# Designing a minibinder for a DHX29 DSRM-like protein

The target is the ATP-dependent RNA helicase DHX29 DSRM-like domain-containing protein from Suessiales, possibly a single domain of it.

Target sequence: MGKRGGAGTEYKDKPAEQKKDGTVVKSYQRMPTQILQEWSQGQKRPKPEYRGVRSYDRSKCRFKVVLPDPKDAAKSLEFEANRDADTPFAAREEAAMVALLKLCPQLPLERKLPDGYRETWLEDDQIQNRPAKNGDTR

Starting binder: GNIPEENIREFIEMQIEDFIDRYDKKLKEYVNVDEVFEKVIKKGAGDDFYEAYLVLMEYLKEKLEEYKKELNQ

The two are predicted to dock like this:
Amino acid sequence: MGKRGGAGTEYKDKPAEQKKDGTVVKSYQRMPTQILQEWSQGQKRPKPEYRGVRSYDRSKCRFKVVLPDPKDAAKSLEFEANRDADTPFAAREEAAMVALLKLCPQLPLERKLPDGYRETWLEDDQIQNRPAKNGDTR
Amino acid sequence: GNIPEENIREFIEMQIEDFIDRYDKKLKEYVNVDEVFEKVIKKGAGDDFYEAYLVLMEYLKEKLEEYKKELNQ
Repeated sequence: MGKRGGAGTEYKDKPAEQKKDGTVVKSYQRMPTQILQEWSQGQKRPKPEYRGVRSYDRSKCRFKVVLPDPKDAAKSLEFEANRDADTPFAAREEAAMVALLKLCPQLPLERKLPDGYRETWLEDDQIQNRPAKNGDTR
Repeated sequence: GNIPEENIREFIEMQIEDFIDRYDKKLKEYVNVDEVFEKVIKKGAGDDFYEAYLVLMEYLKEKLEEYKKELNQ
């Protein structure tokens, strides 16, 4: 009479999730906002704060993310999204993505990021780490 | 074009959750999503996310001040 099987709410096993913008997030993946929050916790910083900023298209959203410094507001870090987004959900992710690209370039995020964001991460890494062609071997 | 109603409401809900988490869970008793949504609409901000954000931030500032006053009693 056991009918317990499959997708329960277990501590270590969560099913893939589709976000409102169509992004599929596998159990080992995290959205940029989640990664940034985890990074902040590991740095013993307050949670990231998302503040609205004026968008180029008034029907779209634009955010910046503020990473407060617990002791000195002048040392708080701010990162504005590179583009407007169609929803508040996506706009916060865009801001968090910029923060991760700037603060955490050495983290191996390509496996943690869902499709779309992973491609942005890899493209930025390729640009930042492009080897110089000018050798003096001659 | 028009912003879908559910997008404005989701925006308000997300910002309120962030506000409550940042300050105090008891602030949940002082804020009402429907109330601020109606303010956004009445002020003509339902088709401009940044204007809706400004209306929402003013609303939350007022509720935080109300909460602070009750703490001092």

All structures and outcomes here are computed, and none is measured in a laboratory.

## Step 1

Problem: Is the binder change I3L/E10T predicted to mature affinity?

Solution: No, predicted affinity erodes. Loop position 3 loses its contact with target S59. In helix 1, the short, neutral threonine trades a salt bridge to target K20 for packing against target F89. Either loss could matter, and the starting binder remains the parent sequence.

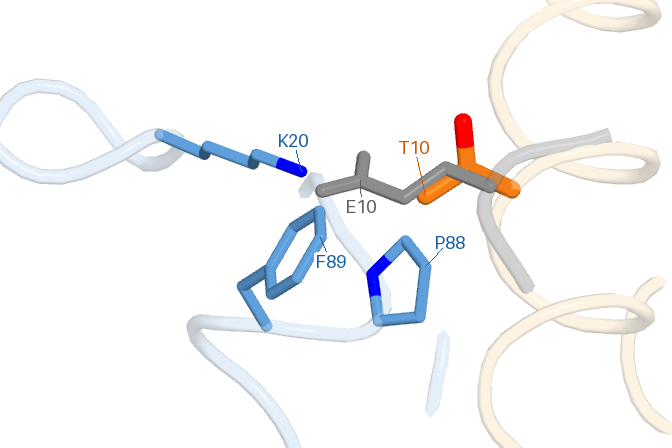
E10T beside target K20, P88 and F89, with the old side chain gray, the new one orange and target residues blue. Each close-up shows one of several predicted models, with close polar atoms joined by dashes; the text counts only contacts that most of the models share.

## Step 2

Problem: Does R22L/Y50F/Y53F enhance predicted binding?

Solution: No, it reduces it sharply, leaving no reliable bound structure. Leucine cannot reproduce the salt bridge from binder R22 to target E49. The binder's helix 4 tyrosines, which cover target R51 through R54, lose their hydroxyls, probably costing Y53 its hydrogen bond to the target G52 backbone.

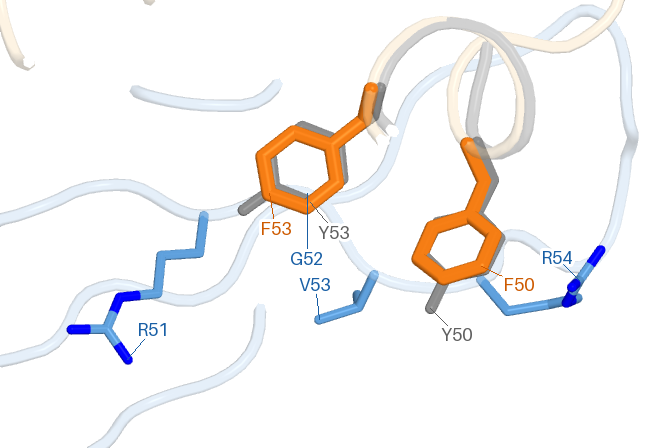
Y50F/Y53F beside target R51, G52, V53 and R54.

## Step 3

Problem: Any predicted binding penalty from N7E/Y50A/E51Q?

Solution: Yes, a large one, and the model cannot place the binder with confidence. Alanine removes the ring lying on target G52, V53 and R54, while glutamine removes the charge paired with target R54. Binder E7 might also repel target D86, which N7 only grazes.

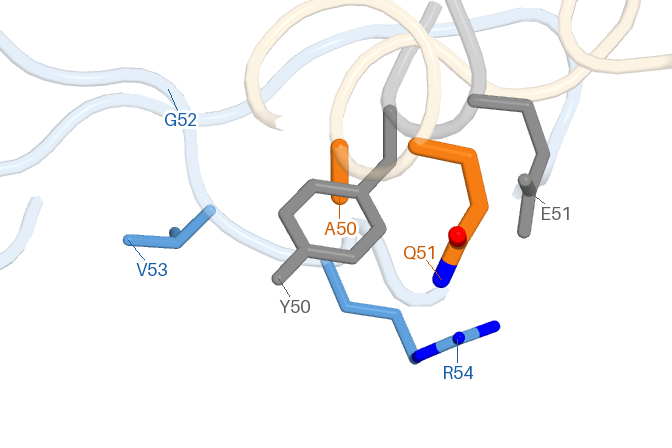
Y50A/E51Q beside target G52, V53 and R54.

## Step 4

Problem: Is predicted binding preserved in I16A/K39L/D48S?

Solution: Yes, essentially preserved, though the parent sequence stays. Binder positions 16 and 39 make no consistent target contact. In the loop before helix 4, serine gives up the salt bridge to target R58. Other polar contacts disappear too, but new hydrogen bonds from binder Q15 and R22 may compensate.

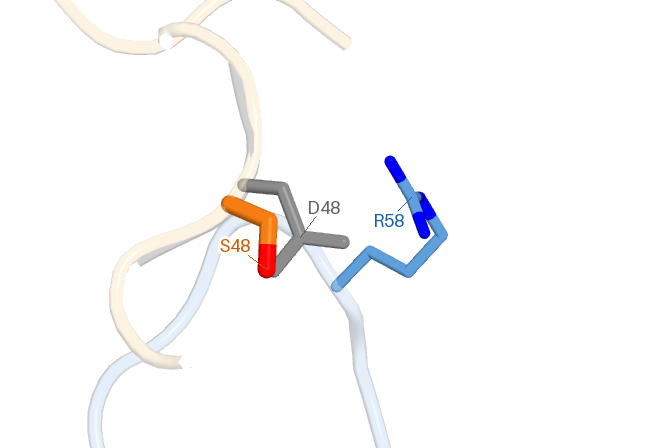
D48S beside target R58.

## Step 5

Problem: Briefly: M14S/Y50D and predicted binding?

Solution: It impairs it severely, and no dependable complex emerges. Binder M14, in helix 1, rests on target P88, F89 and R92, while binder Y50 covers target G52 through R54. Small polar replacements plausibly leave both surfaces uncovered.

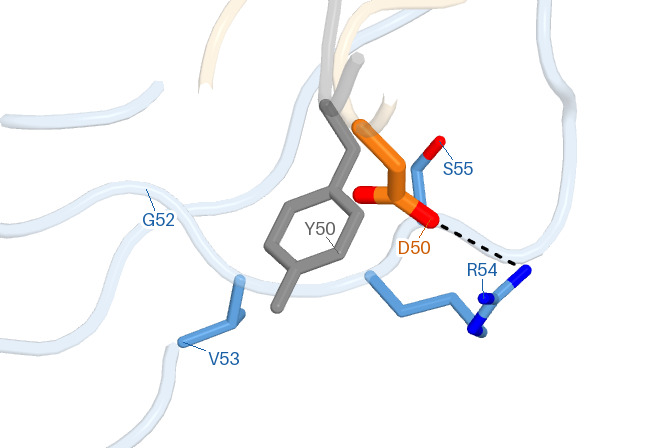
Y50D beside target G52, V53, R54 and S55.

## Step 6

Problem: Is Q15N/Y53F predicted to bind better, worse or the same as the parent sequence?

Solution: Far worse, with the binder's placement uncertain. Asparagine may be too short to reach target F63 as Q15 does, and phenylalanine has no hydroxyl to offer target G52. Y53F also features in step 2, which makes it suspect without isolating it.

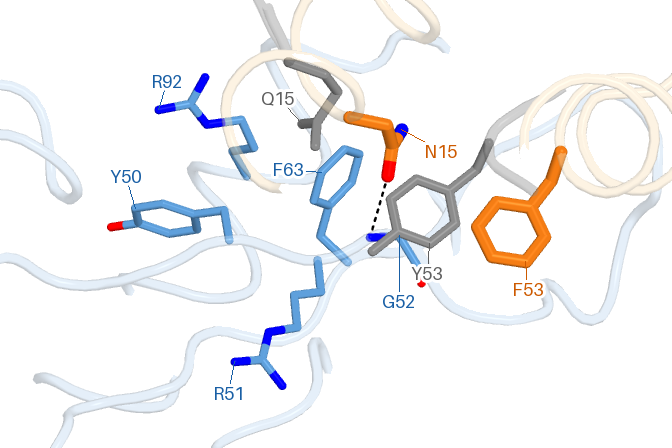
Q15N/Y53F beside target Y50, R51, G52, F63 and R92.

## Step 7

Problem: Would N7R/Y53K be expected to mature affinity?

Solution: No, predicted affinity falls steeply, with no trustworthy bound structure. Lysine replaces the ring against target R51 and G52 with a flexible, positive chain that the arginine may repel. Binder position 7 also gains bulk near target D86 and P88.

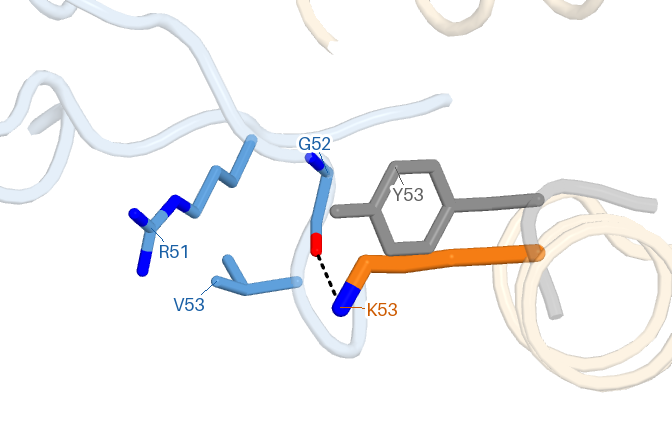
Y53K beside target R51, G52 and V53.

## Step 8

Problem: Does Q15M/F49W enhance predicted binding?

Solution: Yes, it does, and this becomes the parent sequence. Methionine keeps the contact with target F63. Tryptophan, in helix 4, still sits on target K60, C61 and P88, although the backbone hydrogen bond to target R58 goes. Extra nonpolar surface may help, as may a new bond from binder R22 to the target K47 backbone.

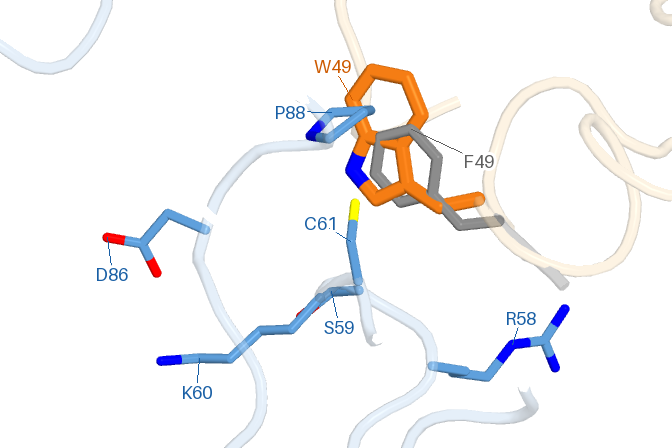
F49W beside target R58, S59, K60, C61, D86 and P88.

## Step 9

Problem: Any predicted binding penalty from D47S/W49F?

Solution: Yes, a penalty, so W49 and D47 stay. Phenylalanine regains the backbone bond to target R58, but loop position 47 loses its salt bridge to that residue, and binder R22 loses its bond to target K47. The contacts do not reveal which mutation is responsible.

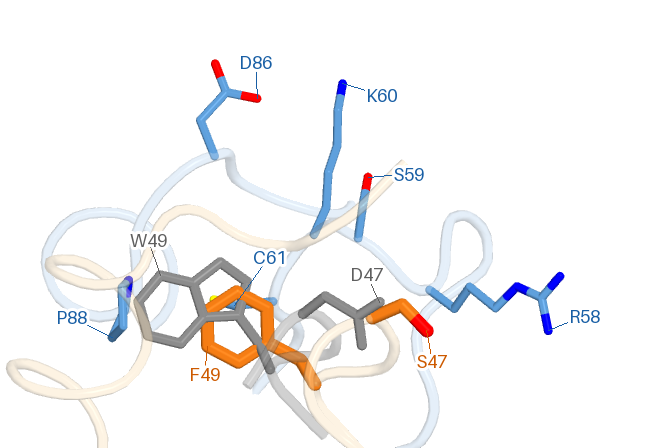
W49F/D47S beside target R58, S59, K60, C61, D86 and P88.

## Step 10

Problem: Is predicted binding preserved in F11M/R22A/D47T?

Solution: Preserved and improved, and all three mutations carry forward. M11 keeps the contact with target P88, while A22 and T47 give up salt bridges to target E49 and R58. Binder N7 now hydrogen-bonds to the target D86 backbone and nestles against target T87 and P88. Helix 1 may simply seat better.

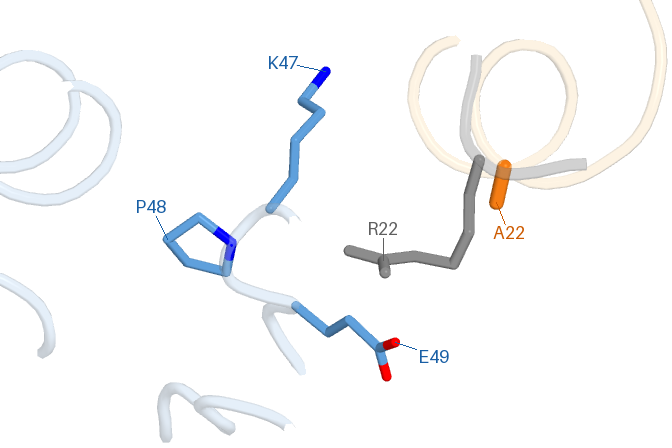
R22A beside target K47, P48 and E49.

## Step 11

Problem: Briefly: M15Q/W49F and predicted binding?

Solution: It improves it, giving a new parent sequence. Glutamine still touches target F63 and adds hydrogen bonds to target R92 and the target Y50 backbone. Phenylalanine loses tryptophan's bond to target V53 but fits against target G52 and K60 through F63. Reversing step 8 now helps, suggesting that these preferences depend on the surrounding residues.

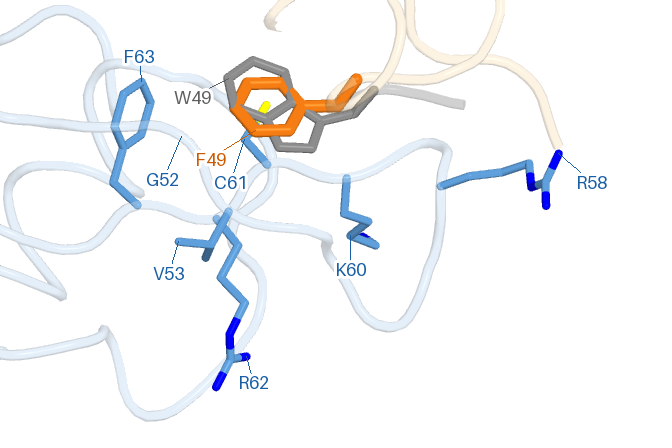
W49F beside target G52, V53, R58, K60, C61, R62 and F63.

## Step 12

Problem: Is T47S/Y53D predicted to bind better, worse or the same as the parent sequence?

Solution: Worse. Binder position 47 merely brushes target R58 either way. Aspartate keeps a hydrogen bond to target G52 but no longer lies against target R51, hinting that the ring matters too. Binder F49 also loses its backbone bond to target R58.

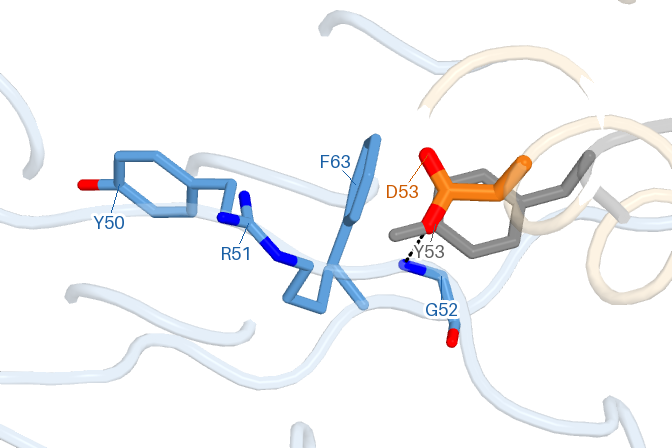
Y53D beside target Y50, R51, G52 and F63.

## Step 13

Problem: Would Q15R/Y50N be expected to mature affinity?

Solution: No, predicted affinity drops greatly, and the binding arrangement is unresolved. Arginine brings a positive charge to where Q15 bonds with target R92, inviting repulsion. Asparagine probably cannot cover target G52 through R54 as tyrosine does.

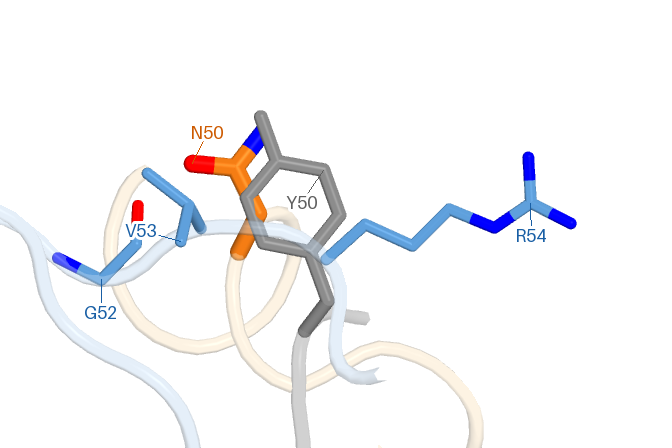
Y50N beside target G52, V53 and R54.

## Step 14

Problem: Does M14P/D48F enhance predicted binding?

Solution: No, it reduces it substantially. Proline loses the packing on target P88 and F89 and the hydrogen bond to target R92, and may distort helix 1. Phenylalanine touches target R58 without a salt bridge. Since step 4 tolerates losing that bridge, proline is the likelier cause.

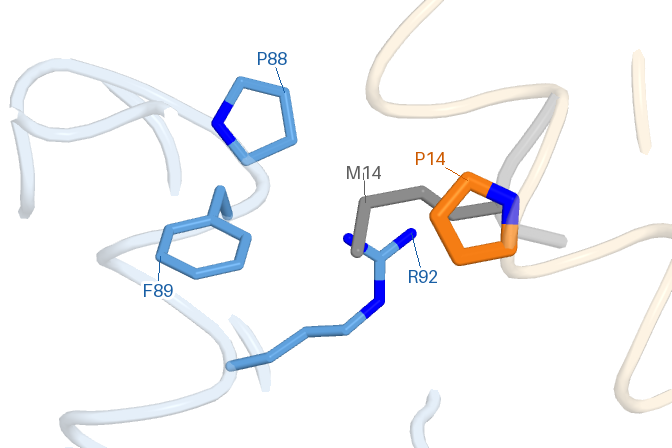
M14P beside target P88, F89 and R92.

## Step 15

Problem: Any predicted binding penalty from I3S/F49M/Y53Q?

Solution: Yes, a heavy one, with no credible placement of the binder. Helix 4 loses the rings that meet target K60 through F63 and target R51 and G52, and flexible chains may fill these sites poorly. Serine also shrinks the side chain touching target S59.

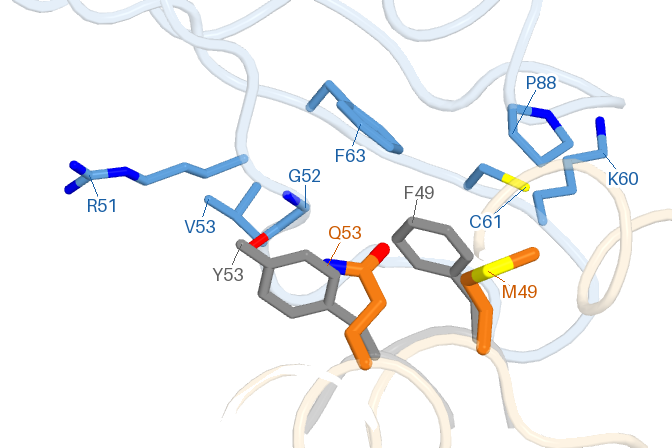
F49M/Y53Q beside target R51, G52, V53, K60, C61, F63 and P88.

## Step 16

Problem: Is predicted binding preserved in N7K/Y50F?

Solution: No, it is much reduced. Lysine keeps the bond to the target D86 backbone but leaves target T87 and P88. Binder F50 touches the same residues as tyrosine, while neighboring F49 slips off target G52 and R62. These modest shifts do not fully explain so large a drop.

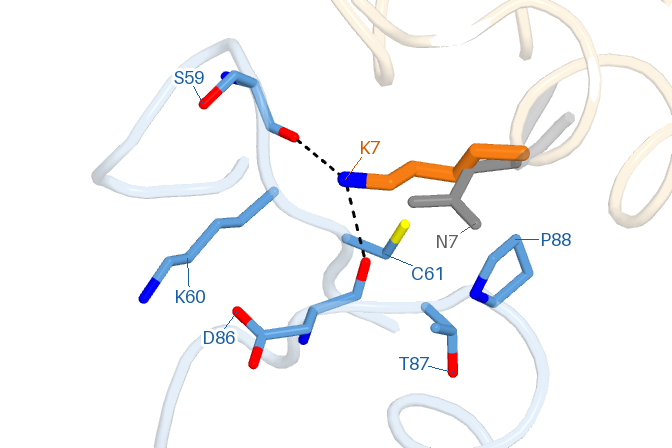
N7K beside target S59, K60, C61, D86, T87 and P88.

## Step 17

Problem: Briefly: I3L/E10K and predicted binding?

Solution: Essentially no effect, so the parent sequence stays. Leucine again leaves target S59, but binder P4 takes over that contact. Lysine loses glutamate's hydrogen bond to the target F89 backbone yet lies against target P88 and F89, suggesting that a long side chain can serve here with either charge.

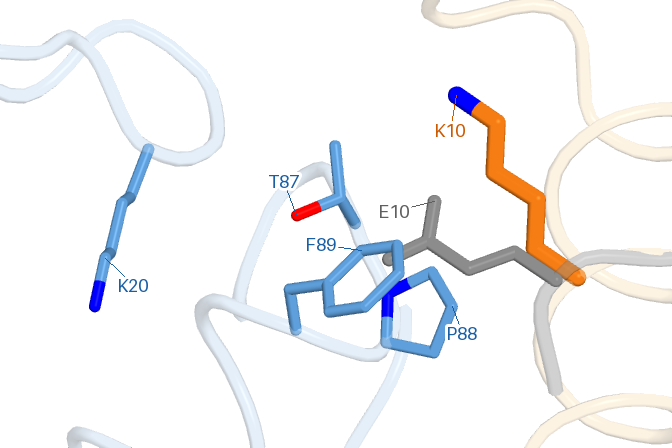
E10K beside target K20, T87, P88 and F89.

## What the predictions favor

The best design comes from step 11. It differs from the start by F11M/R22A/D47T and is predicted to bind far better, with a confidently modelled interface.

Final binder: GNIPEENIREMIEMQIEDFIDAYDKKLKEYVNVDEVFEKVIKKGAGTDFYEAYLVLMEYLKEKLEEYKKELNQ

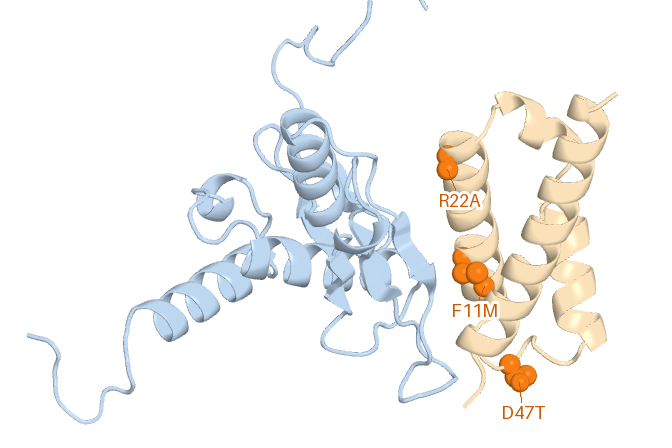
The final complex, with the target pale blue, the binder pale orange and side chains that differ from the start as orange spheres.

The predictions favor aromatic side chains on binder helix 4: F49 against target K60 through F63, with tryptophan also workable, and tyrosines at 50 and 53 along target R51 through R54. On helix 1, they favor methionines at 11 and 14 against target P88, with N7 and Q15 supplying hydrogen bonds. Acidic binder residues D18, D21, D48 and E51 pair with target R92, K47, R58 and R54, respectively, although the bridges from binder positions 22, 47 and 48 appear dispensable.

The changes to avoid are replacing either tyrosine, putting serine or proline at 14, and adding positive charge at 7 or 15. Every such variant scores worse in the predictions, but each carries other mutations, so these individual preferences remain inferences.